# A Helical Minibinder for a Terriglobus Response Regulator

The starting design was an 89-residue minibinder that laid its second and third helices against a response regulator receiver domain-containing protein from Terriglobus.

Target sequence: MSILRLDGDSAFPPPPHDAVAQFSERSAPRRRRVLVVDDERLITDTVVQILNIHGYDAFGAYSANEAMKLAENFHPDFLLSDVMMPGTNGIELAVAVQEMLPTVQVLLFSGQAGTSQLIENRNLPFALEAKPIHPDKLIKTLENLGRRRR

Starting binder sequence: HEFFSSRKTIERRLKELRKIMDSDDFSPDYITIINDLLYDLWKPYFAYTNNSSSDDSEDDDEEIKEELRELLRPFLDVMEKFADYFRSQ

This is the structural model for those sequences.
């Protein structure tokens, strides 16, 4: 609900809902927004581009702190995060982002055994995939998550 | 070594994609090629995190990772151009 005061750029209210109803130039839905988080910059950057190729609007962050700042302004529909990062790990990042953005869909990536147990022990609603993931499977996973968002 | 076999195939395919890019032929059929090549680079890149039981092999693992980074960087350029094209559709 902190919708009106944050960054000056949004000092104007969002366009009225009826502006969206005037669809003649914008009949297609907006692209789903994806925040990609991995401290390995080249992995982040390549995941971002795969997502952009596949019709998402993706942005990268290279730390949990950077990701939190971007999430506040970008309002992602999806958070894709590595679990093992220096400082705040991806599970804690996902908890914090979901508190801020309750509708965000989370997909975590781990190369470590036992990560699924950590998520299950806390009863967290986060999907988990092993690294590496084939880009086709990544896109399919996002499509499945997007359908359940309803 | 599996990486060096993969590397020659990846380098050849990357050269092919650059030629397509130079001709402005951004067919969606090339997305599958991009995805498969990226996965082929990612697989060995992450393999060395799972094989960290020996200190003597750490220098070799990091050297291979750096070579994989060198291949990933120009591949990123190709991907960026494809993304720009498809987002403009």
């Amino acid at each position: 609900m902190s919708i009106l005061r944050l960054d000056g750029d949004s000092a104007f209210p969002p366009p009225p809902h009826d502006a969206v109803a005037q669809f003649s130039e914008r009949s297609a839905p907006r692209r789903r927004r994806v925040l990609v988080v991995d401290d390995e910059r080249l992995i982040t950057d390549t995941v971002v581009q795969i997502l952009n190729i596949h019709g998402y609007d993706a942005f990268g962050a290279y730390s949990a702190n950077e990701a939190m700042k971007l999430a506040e302004n970008f309002h992602p529909d999806f958070l894709l995060s590595d679990v093992m990062m220096p400082g705040t790990n991806g599970i804690e990042l996902a908890v914090a982002v979901q508190e801020m953005l309750p509708t965000v869909q989370v997909l975590l990536f781990s190369g470590q055994a036992g990560t699924s147990q950590l998520i299950e022990n806390r009863n967290l609603p986060f999907a988990l995939e092993a690294k590496p993931i084939h880009p086709d499977k990544l896109i399919k996973t996002l499509e499945n998550l997007g359908r359940r968002r309803r | 070594h599996e990486f060096f076999s993969s590397r020659k195939t990846i380098e050849r395919r990357l050269k092919e994609l650059r030629k397509i890019m130079d001709s402005d032929d951004f067919s969606p059929d090339y997305i599958t090629i991009i995805n498969d090549l990226l996965y082929d680079l990612w697989k060995p890149y992450f393999a060395y995190t799972n094989n960290s039981s020996s200190d003597d092999s750490e220098d070799d693992d990091e050297e291979i990772k750096e070579e994989l980074r060198e291949l990933l960087r120009p591949f990123l350029d190709v991907m960026e151009k494809f993304a720009d094209y498809f987002r403009s559709q």

All structures were models, and each mutation's effect on binding was calculated rather than measured.

From binder helix 2, Leu38 and Trp42 met the target helix around Thr46, while Tyr39 and Phe46 covered the target loop around Pro132. Binder Asn35, Asp36 and Tyr45 added hydrogen bonds. Helix 3 followed the target helix from Leu42 to Ile53, with a salt bridge at either end: binder Arg69 to target Glu40, and binder Arg87 to target Asp57.

Every trial mutated the binder and was compared with the working design, the best one up to that point.

## Trial 1: I34V+L38W+R69A+E80I

With I34V+L38W+R69A+E80I, predicted affinity was about the same, and the starting design was kept. Binder Trp38 reached beyond leucine's partners, target Thr46 and Ile50, to Val47 and Pro135, and hydrogen-bonded to Thr46. However, it took those new nonpolar contacts over from binder Trp42, and Ala69 gave up the salt bridge to target Glu40. Binder Val34 remained marginal, and Ile80 still met target Gln49. Gains and losses may have cancelled.

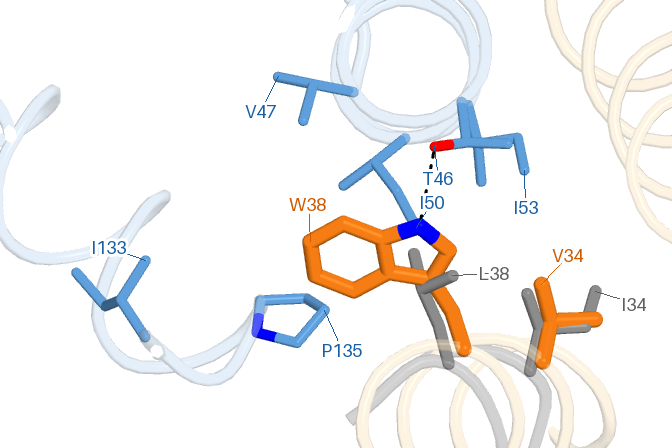
L38W and I34V near target Thr46, Val47, Ile50 and Pro135, with old side chains gray, new ones orange and target residues blue. Each close-up shows one of several predicted models, with close polar atoms joined by dashes; only those that persist from model to model count as bonds in the text.

## Trial 2: R87D

R87D was predicted to be very harmful, and no reliable complex emerged. Near the end of helix 3, binder Arg87 had paired with target Asp57 and rested against Arg31 and Asn52. Aspartate is much shorter and would face target Asp57 with a like charge, which probably outweighed any attraction to target Arg31.

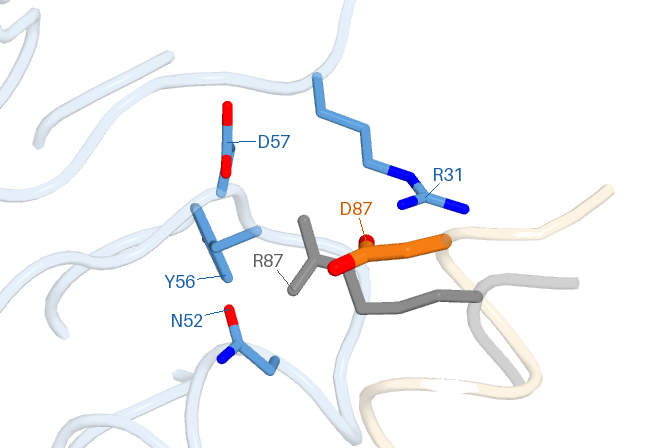
R87D overlaid on the earlier pose, with target Arg31, Asn52, Tyr56 and Asp57.

## Trial 3: Y39F

Y39F ranked higher and became the working design. In helix 2, binder Phe39 covered the same target loop as the tyrosine, from Pro132 to Pro135, so the contacts did not explain the gain. The hydroxyl had made no hydrogen bond to the target, and removing it may have lowered the cost of shielding the ring from water.

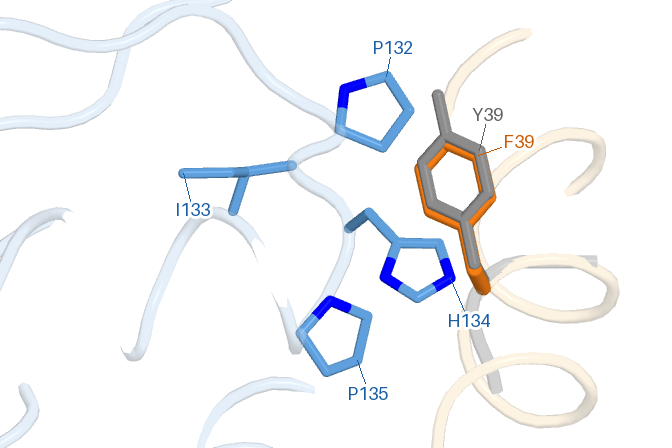
Y39F beside target Pro132, Ile133, His134 and Pro135.

## Trial 4: L38F

L38F was predicted to diminish binding and was dropped. The ring added target Val47 and Pro135 to leucine's contacts, but binder Trp42 shifted toward the target loop, losing its hydrogen bond and packing with Thr46. Binder Phe39 also left target Pro135. The ring seemed to compete with its neighbours, although size alone was no explanation: the larger tryptophan had been tolerated alongside other mutations in trial 1.

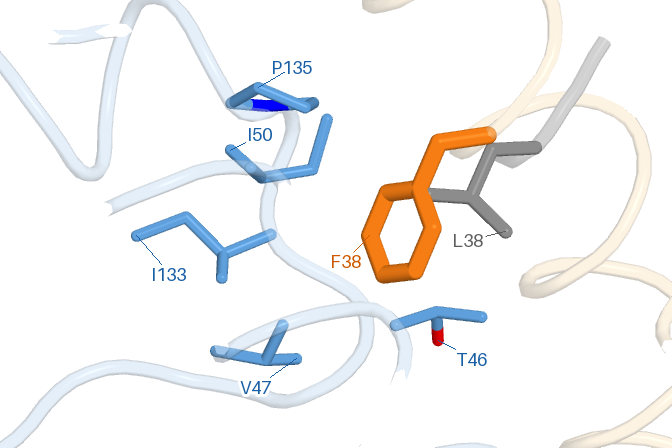
L38F among target Thr46, Val47, Ile50 and Pro135.

## Trial 5: A83L

For A83L, predicted affinity was much lower. Binder Ala83, in helix 3, had sat against target Asn52, and leucine reached Ile53 as well. Meanwhile, binder Leu76 and Glu80 both lost target Gln49. A bulkier side chain at this close approach may have nudged the helix out of position.

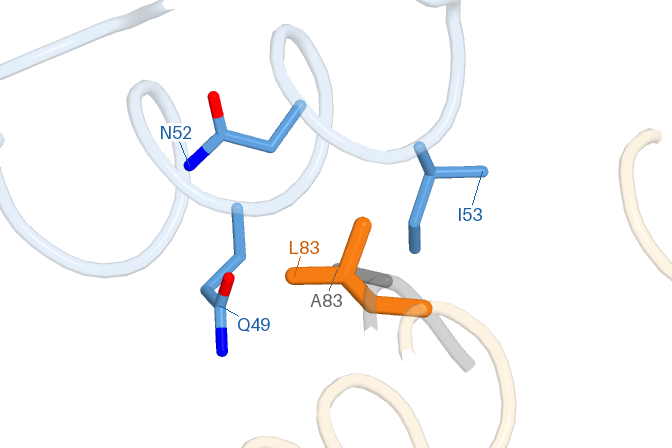
A83L with target Gln49, Asn52 and Ile53.

## Trial 6: F39D

F39D ranked far lower, and the modelled pose became uncertain. The binder's phenylalanine had offered a broad nonpolar face to target Pro132, Ile133, His134 and Pro135. Aspartate would remove that face and put a charge against a mostly nonpolar loop, a likely reason for the loss.

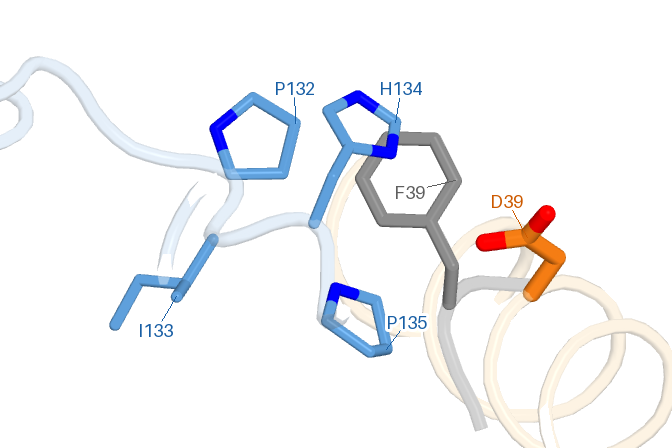
F39D at the target loop from Pro132 to Pro135.

## Trial 7: L76H+M79W+A83L+R87Q

The combination L76H+M79W+A83L+R87Q was predicted to diminish binding sharply, leaving no dependable pose. Binder Leu76 and Met79 had lain along target Thr46 and Gln49, where histidine would add polarity and tryptophan bulk. Binder Gln87 removed a charge near target Arg31. Since A83L had already fared badly alone, the other mutations could not be judged.

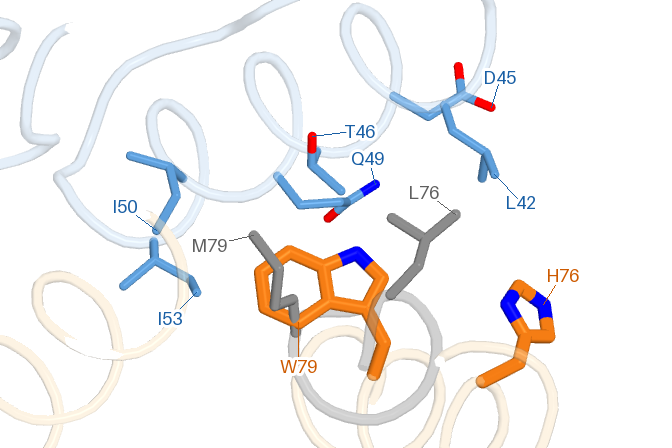
M79W and L76H overlaid on the earlier pose, with target Asp45, Thr46, Gln49 and Ile50.

## Trial 8: N35E+L72M+M79V+D84A

N35E+L72M+M79V+D84A was predicted to boost binding, and the whole set joined Phe39 in the working design. Binder Glu35 kept the hydrogen bond to target His54 and the contact with Pro135. It lost target Ile50 and traded a hydrogen bond with Asp136 for a close approach of like charges.

In helix 3, flexible Met72 settled against target Leu42, which leucine had only grazed. The smaller Val79 exchanged target Thr46 and Ile50 for Ile53 while keeping Gln49, and position 84 still had no lasting contact. Binder Trp42 gained target Ile43 and Ile50 but lost its hydrogen bond to Thr46. Better nonpolar fit may have outweighed the polar losses, though no single mutation could be credited.

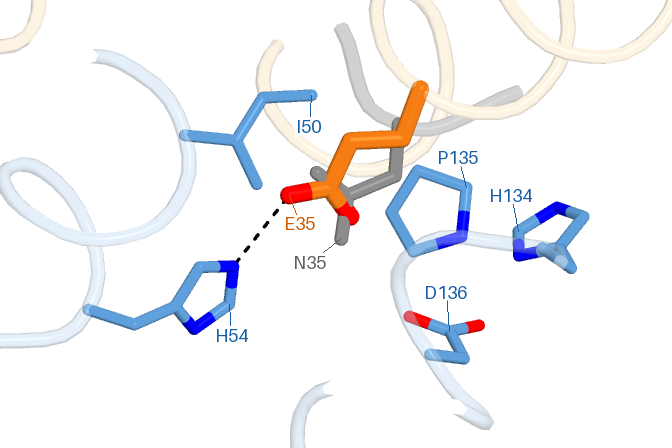
N35E with target Ile50, His54, Pro135 and Asp136.

## Trial 9: E35A+R73Q+L76A+E80P

E35A+R73Q+L76A+E80P ranked much lower and could not be placed convincingly on the target. The alanines removed the side chains that had bonded to target His54 and covered Leu42, Asp45 and Thr46. Binder Arg73 had been peripheral, but proline at position 80, opposite target Gln49, would interrupt the backbone hydrogen bonds of helix 3. Several causes were therefore plausible.

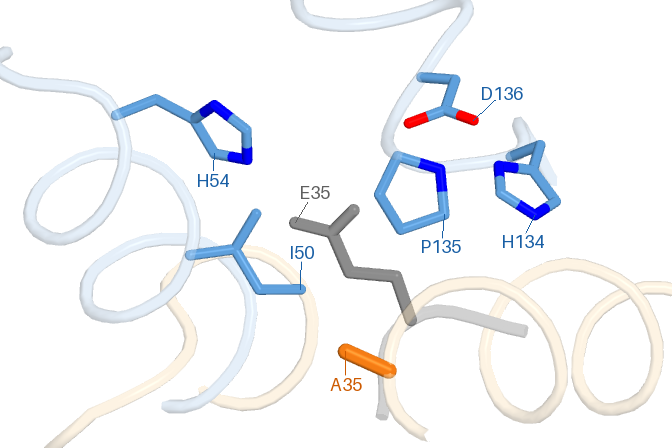
E35A overlaid on the earlier pose, with target His54, Pro135 and Asp136.

## Trial 10: A83L

A83L, now made in the updated working design, was predicted to be strongly harmful. Leucine turned a glancing contact with target Ile53 into a firm one, but binder Leu76 lost target Leu42, and binder Glu80 again left target Gln49. The repeated result suggested that helix 3 sat better with a small residue here.

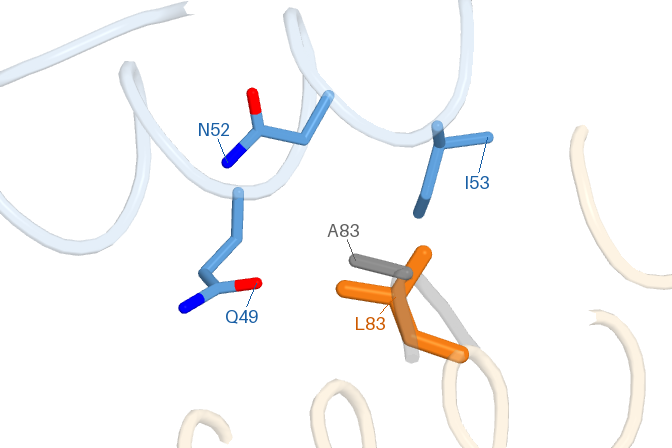
A83L facing target Gln49, Asn52 and Ile53.

## Trial 11: I31F

Predicted affinity was far lower with I31F. The new ring in helix 2 touched target Ile53, just as the isoleucine had. Across the binder in helix 3, however, Val79 and Phe82 lost that same target residue, while Ala83 gained it. The ring may have disturbed the way the helices shared target Ile53.

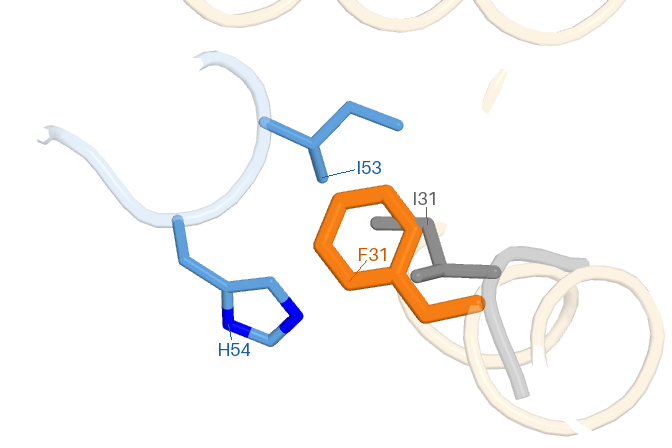
I31F next to target Ile53 and His54.

## Trial 12: E35L+L76P+V79M+F86L

E35L+L76P+V79M+F86L was predicted to be highly harmful, and its pose was unresolved. Binder Leu35 could not hydrogen-bond to target His54, and Pro76 placed a helix breaker opposite target Thr46. Restoring Met79 and shrinking Phe86 also altered the side chains around target Ile53. The proline was a natural suspect, but its effect was not isolated.

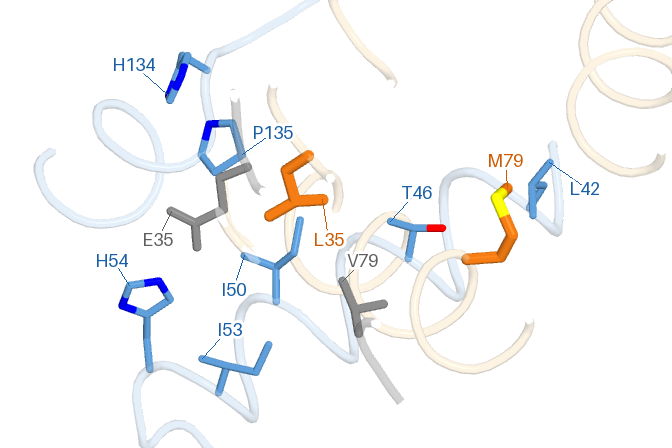
E35L and V79M overlaid on the earlier pose, with target Thr46, Ile50, Ile53 and His54.

## Trial 13: I31D+E35I+F39D+R73F

The variant I31D+E35I+F39D+R73F ranked far lower, without a trustworthy binding mode. Aspartates replaced the binder's nonpolar partners for target Ile53 and the Pro132 loop, and Ile35 removed the hydrogen bond to target His54. Binder position 73 had only brushed target Leu42. Given trial 6, F39D might have been enough to cause the drop.

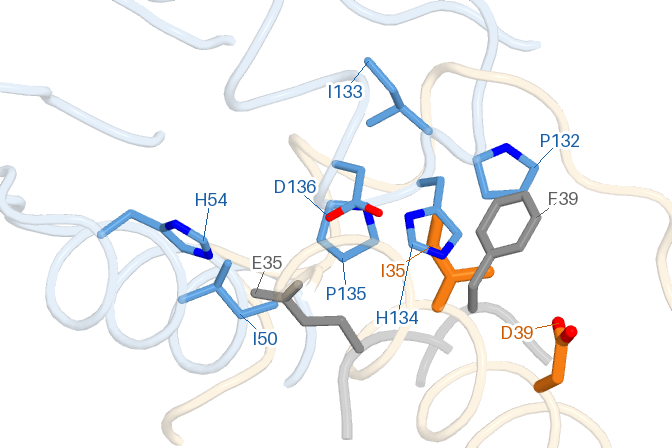
F39D and E35I overlaid on the earlier pose, with target His54 and the Pro132 to Asp136 segment.

## Trial 14: F86V

F86V was predicted to diminish binding. Near the end of helix 3, valine still reached target Ile53, but offered less surface than the ring, which may have loosened the fit. Farther away, binder Trp42 lost target Thr46 and Ile50, although other contacts formed.

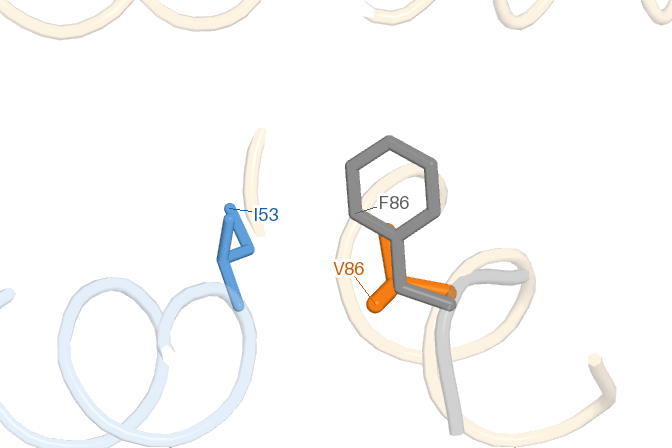
F86V against target Ile53.

## Trial 15: M72I

With M72I, predicted affinity was much lower. Binder Ile72 kept the contact with target Leu42, yet Val79 and Phe86, farther along helix 3, both lost target Ile53. Isoleucine branches next to the backbone, unlike methionine or the original leucine, and may have shifted the helix. The local contact alone did not account for so large a drop.

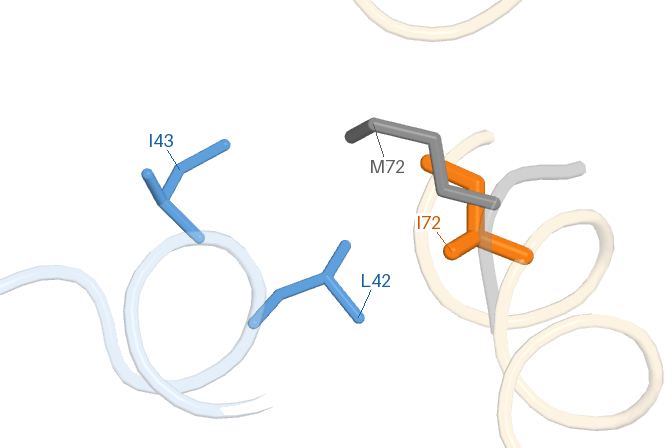
M72I near target Leu42 and Ile43.

## Trial 16: D36K+Y45F+E80Y+R87P

D36K+Y45F+E80Y+R87P ranked much lower and yielded no credible complex. Binder Asp36 had hydrogen-bonded to target His134, and binder Tyr45 to target Glu40. Binder Arg87 had engaged target Asn52, Asp57 and the backbone of Tyr56. The mutations put all these polar links at risk and added a ring opposite target Gln49, so their individual costs stayed unknown.

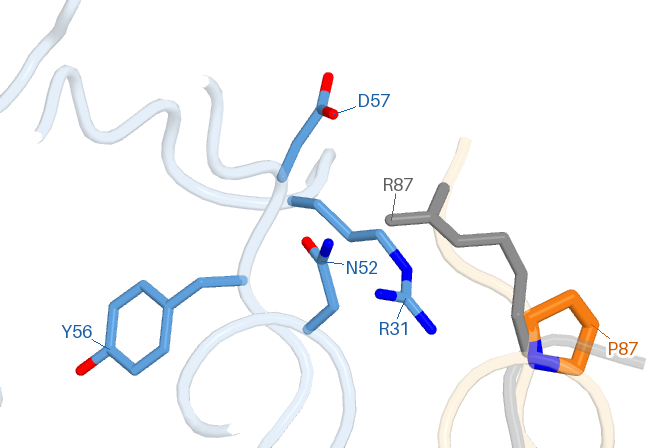
R87P with target Arg31, Asn52, Tyr56 and Asp57.

## Trial 17: E35D+L38Q+V79L+A83L

E35D+L38Q+V79L+A83L was predicted to diminish binding greatly. Binder Asp35 preserved the hydrogen bond to target His54, and Leu79 and Leu83 broadened their contacts along the target helix. But polar Gln38 moved from target Thr46 to nonpolar Ile50 and Pro135, and binder Trp42 lost its hold on those same residues. This displacement may have mattered, though A83L was already a known liability.

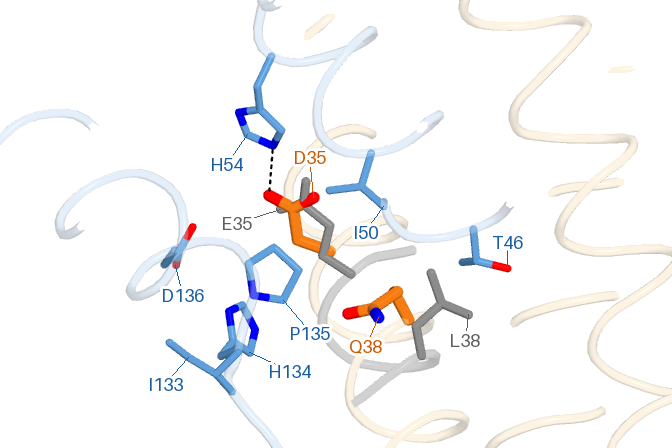
E35D and L38Q with target Thr46, Ile50, His54 and Pro135.

## Trial 18: P28A

P28A was predicted to be harmless but no real improvement, so the working design stood. Neither proline nor alanine at this helix 2 position made steady contact with the target, consistent with the small effect. Binder Leu38 regained target Ile50 without an evident benefit.

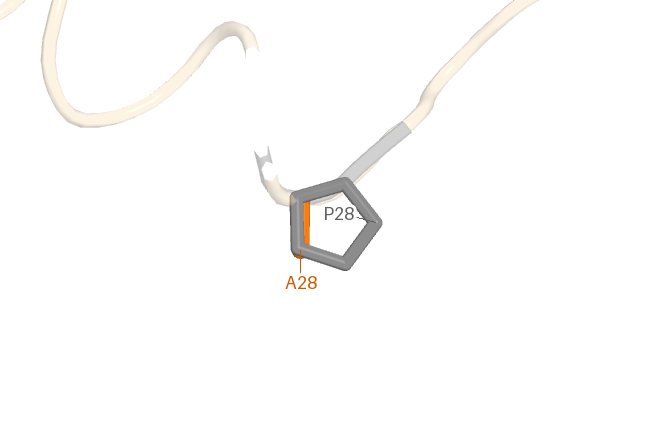
P28A, with no target residue close enough to be drawn.

## The resulting design

The best design overall came from trial 8 and carried N35E+Y39F+L72M+M79V+D84A. Its predicted affinity was far higher than that of the starting design, and its interface was modelled with confidence.

Final binder sequence: HEFFSSRKTIERRLKELRKIMDSDDFSPDYITIIEDLLFDLWKPYFAYTNNSSSDDSEDDDEEIKEELRELMRPFLDVVEKFAAYFRSQ

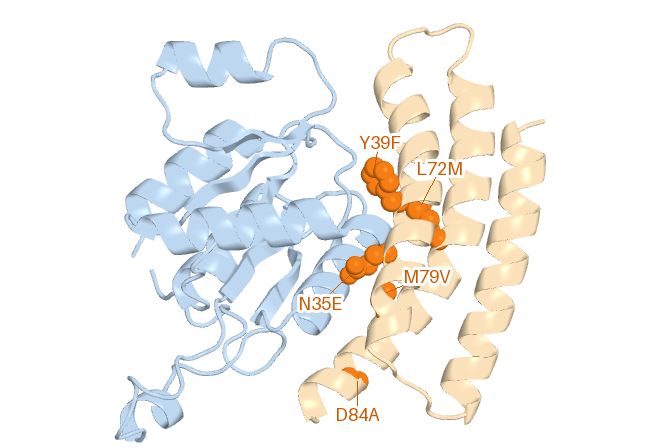
The whole final complex, with the target pale blue, the binder pale orange and side chains that differ from the start as orange spheres.

## What this target wants from a binder

The predictions favored a closely fitted nonpolar centre. On binder helix 2, this meant phenylalanine at 39 against the target's Pro132 loop, leucine at 38 and isoleucine at 31. Binder Trp42 and Phe46, never mutated, spanned the target helix and loop. On helix 3, the preferred arrangement set Met72 and Leu76 against target Leu42, and Val79, Phe82 and Phe86 around target Ile53, with a small alanine at 83.

Around this centre, the models supported keeping binder Arg87 opposite target Asp57. The best design also retained hydrogen bonds from binder Glu35, Asp36 and Tyr45 to target His54, His134 and Glu40, respectively, and the salt bridge from binder Arg69, though none was tested alone.

The predictions argued against aspartate at binder positions 39 or 87, phenylalanine at 31 or 38, isoleucine at 72, leucine at 83 and valine at 86. Prolines in helix 3 appeared only in poorly ranked combinations. Above all, a larger side chain that gained contacts of its own often ranked lower when its neighbours lost theirs.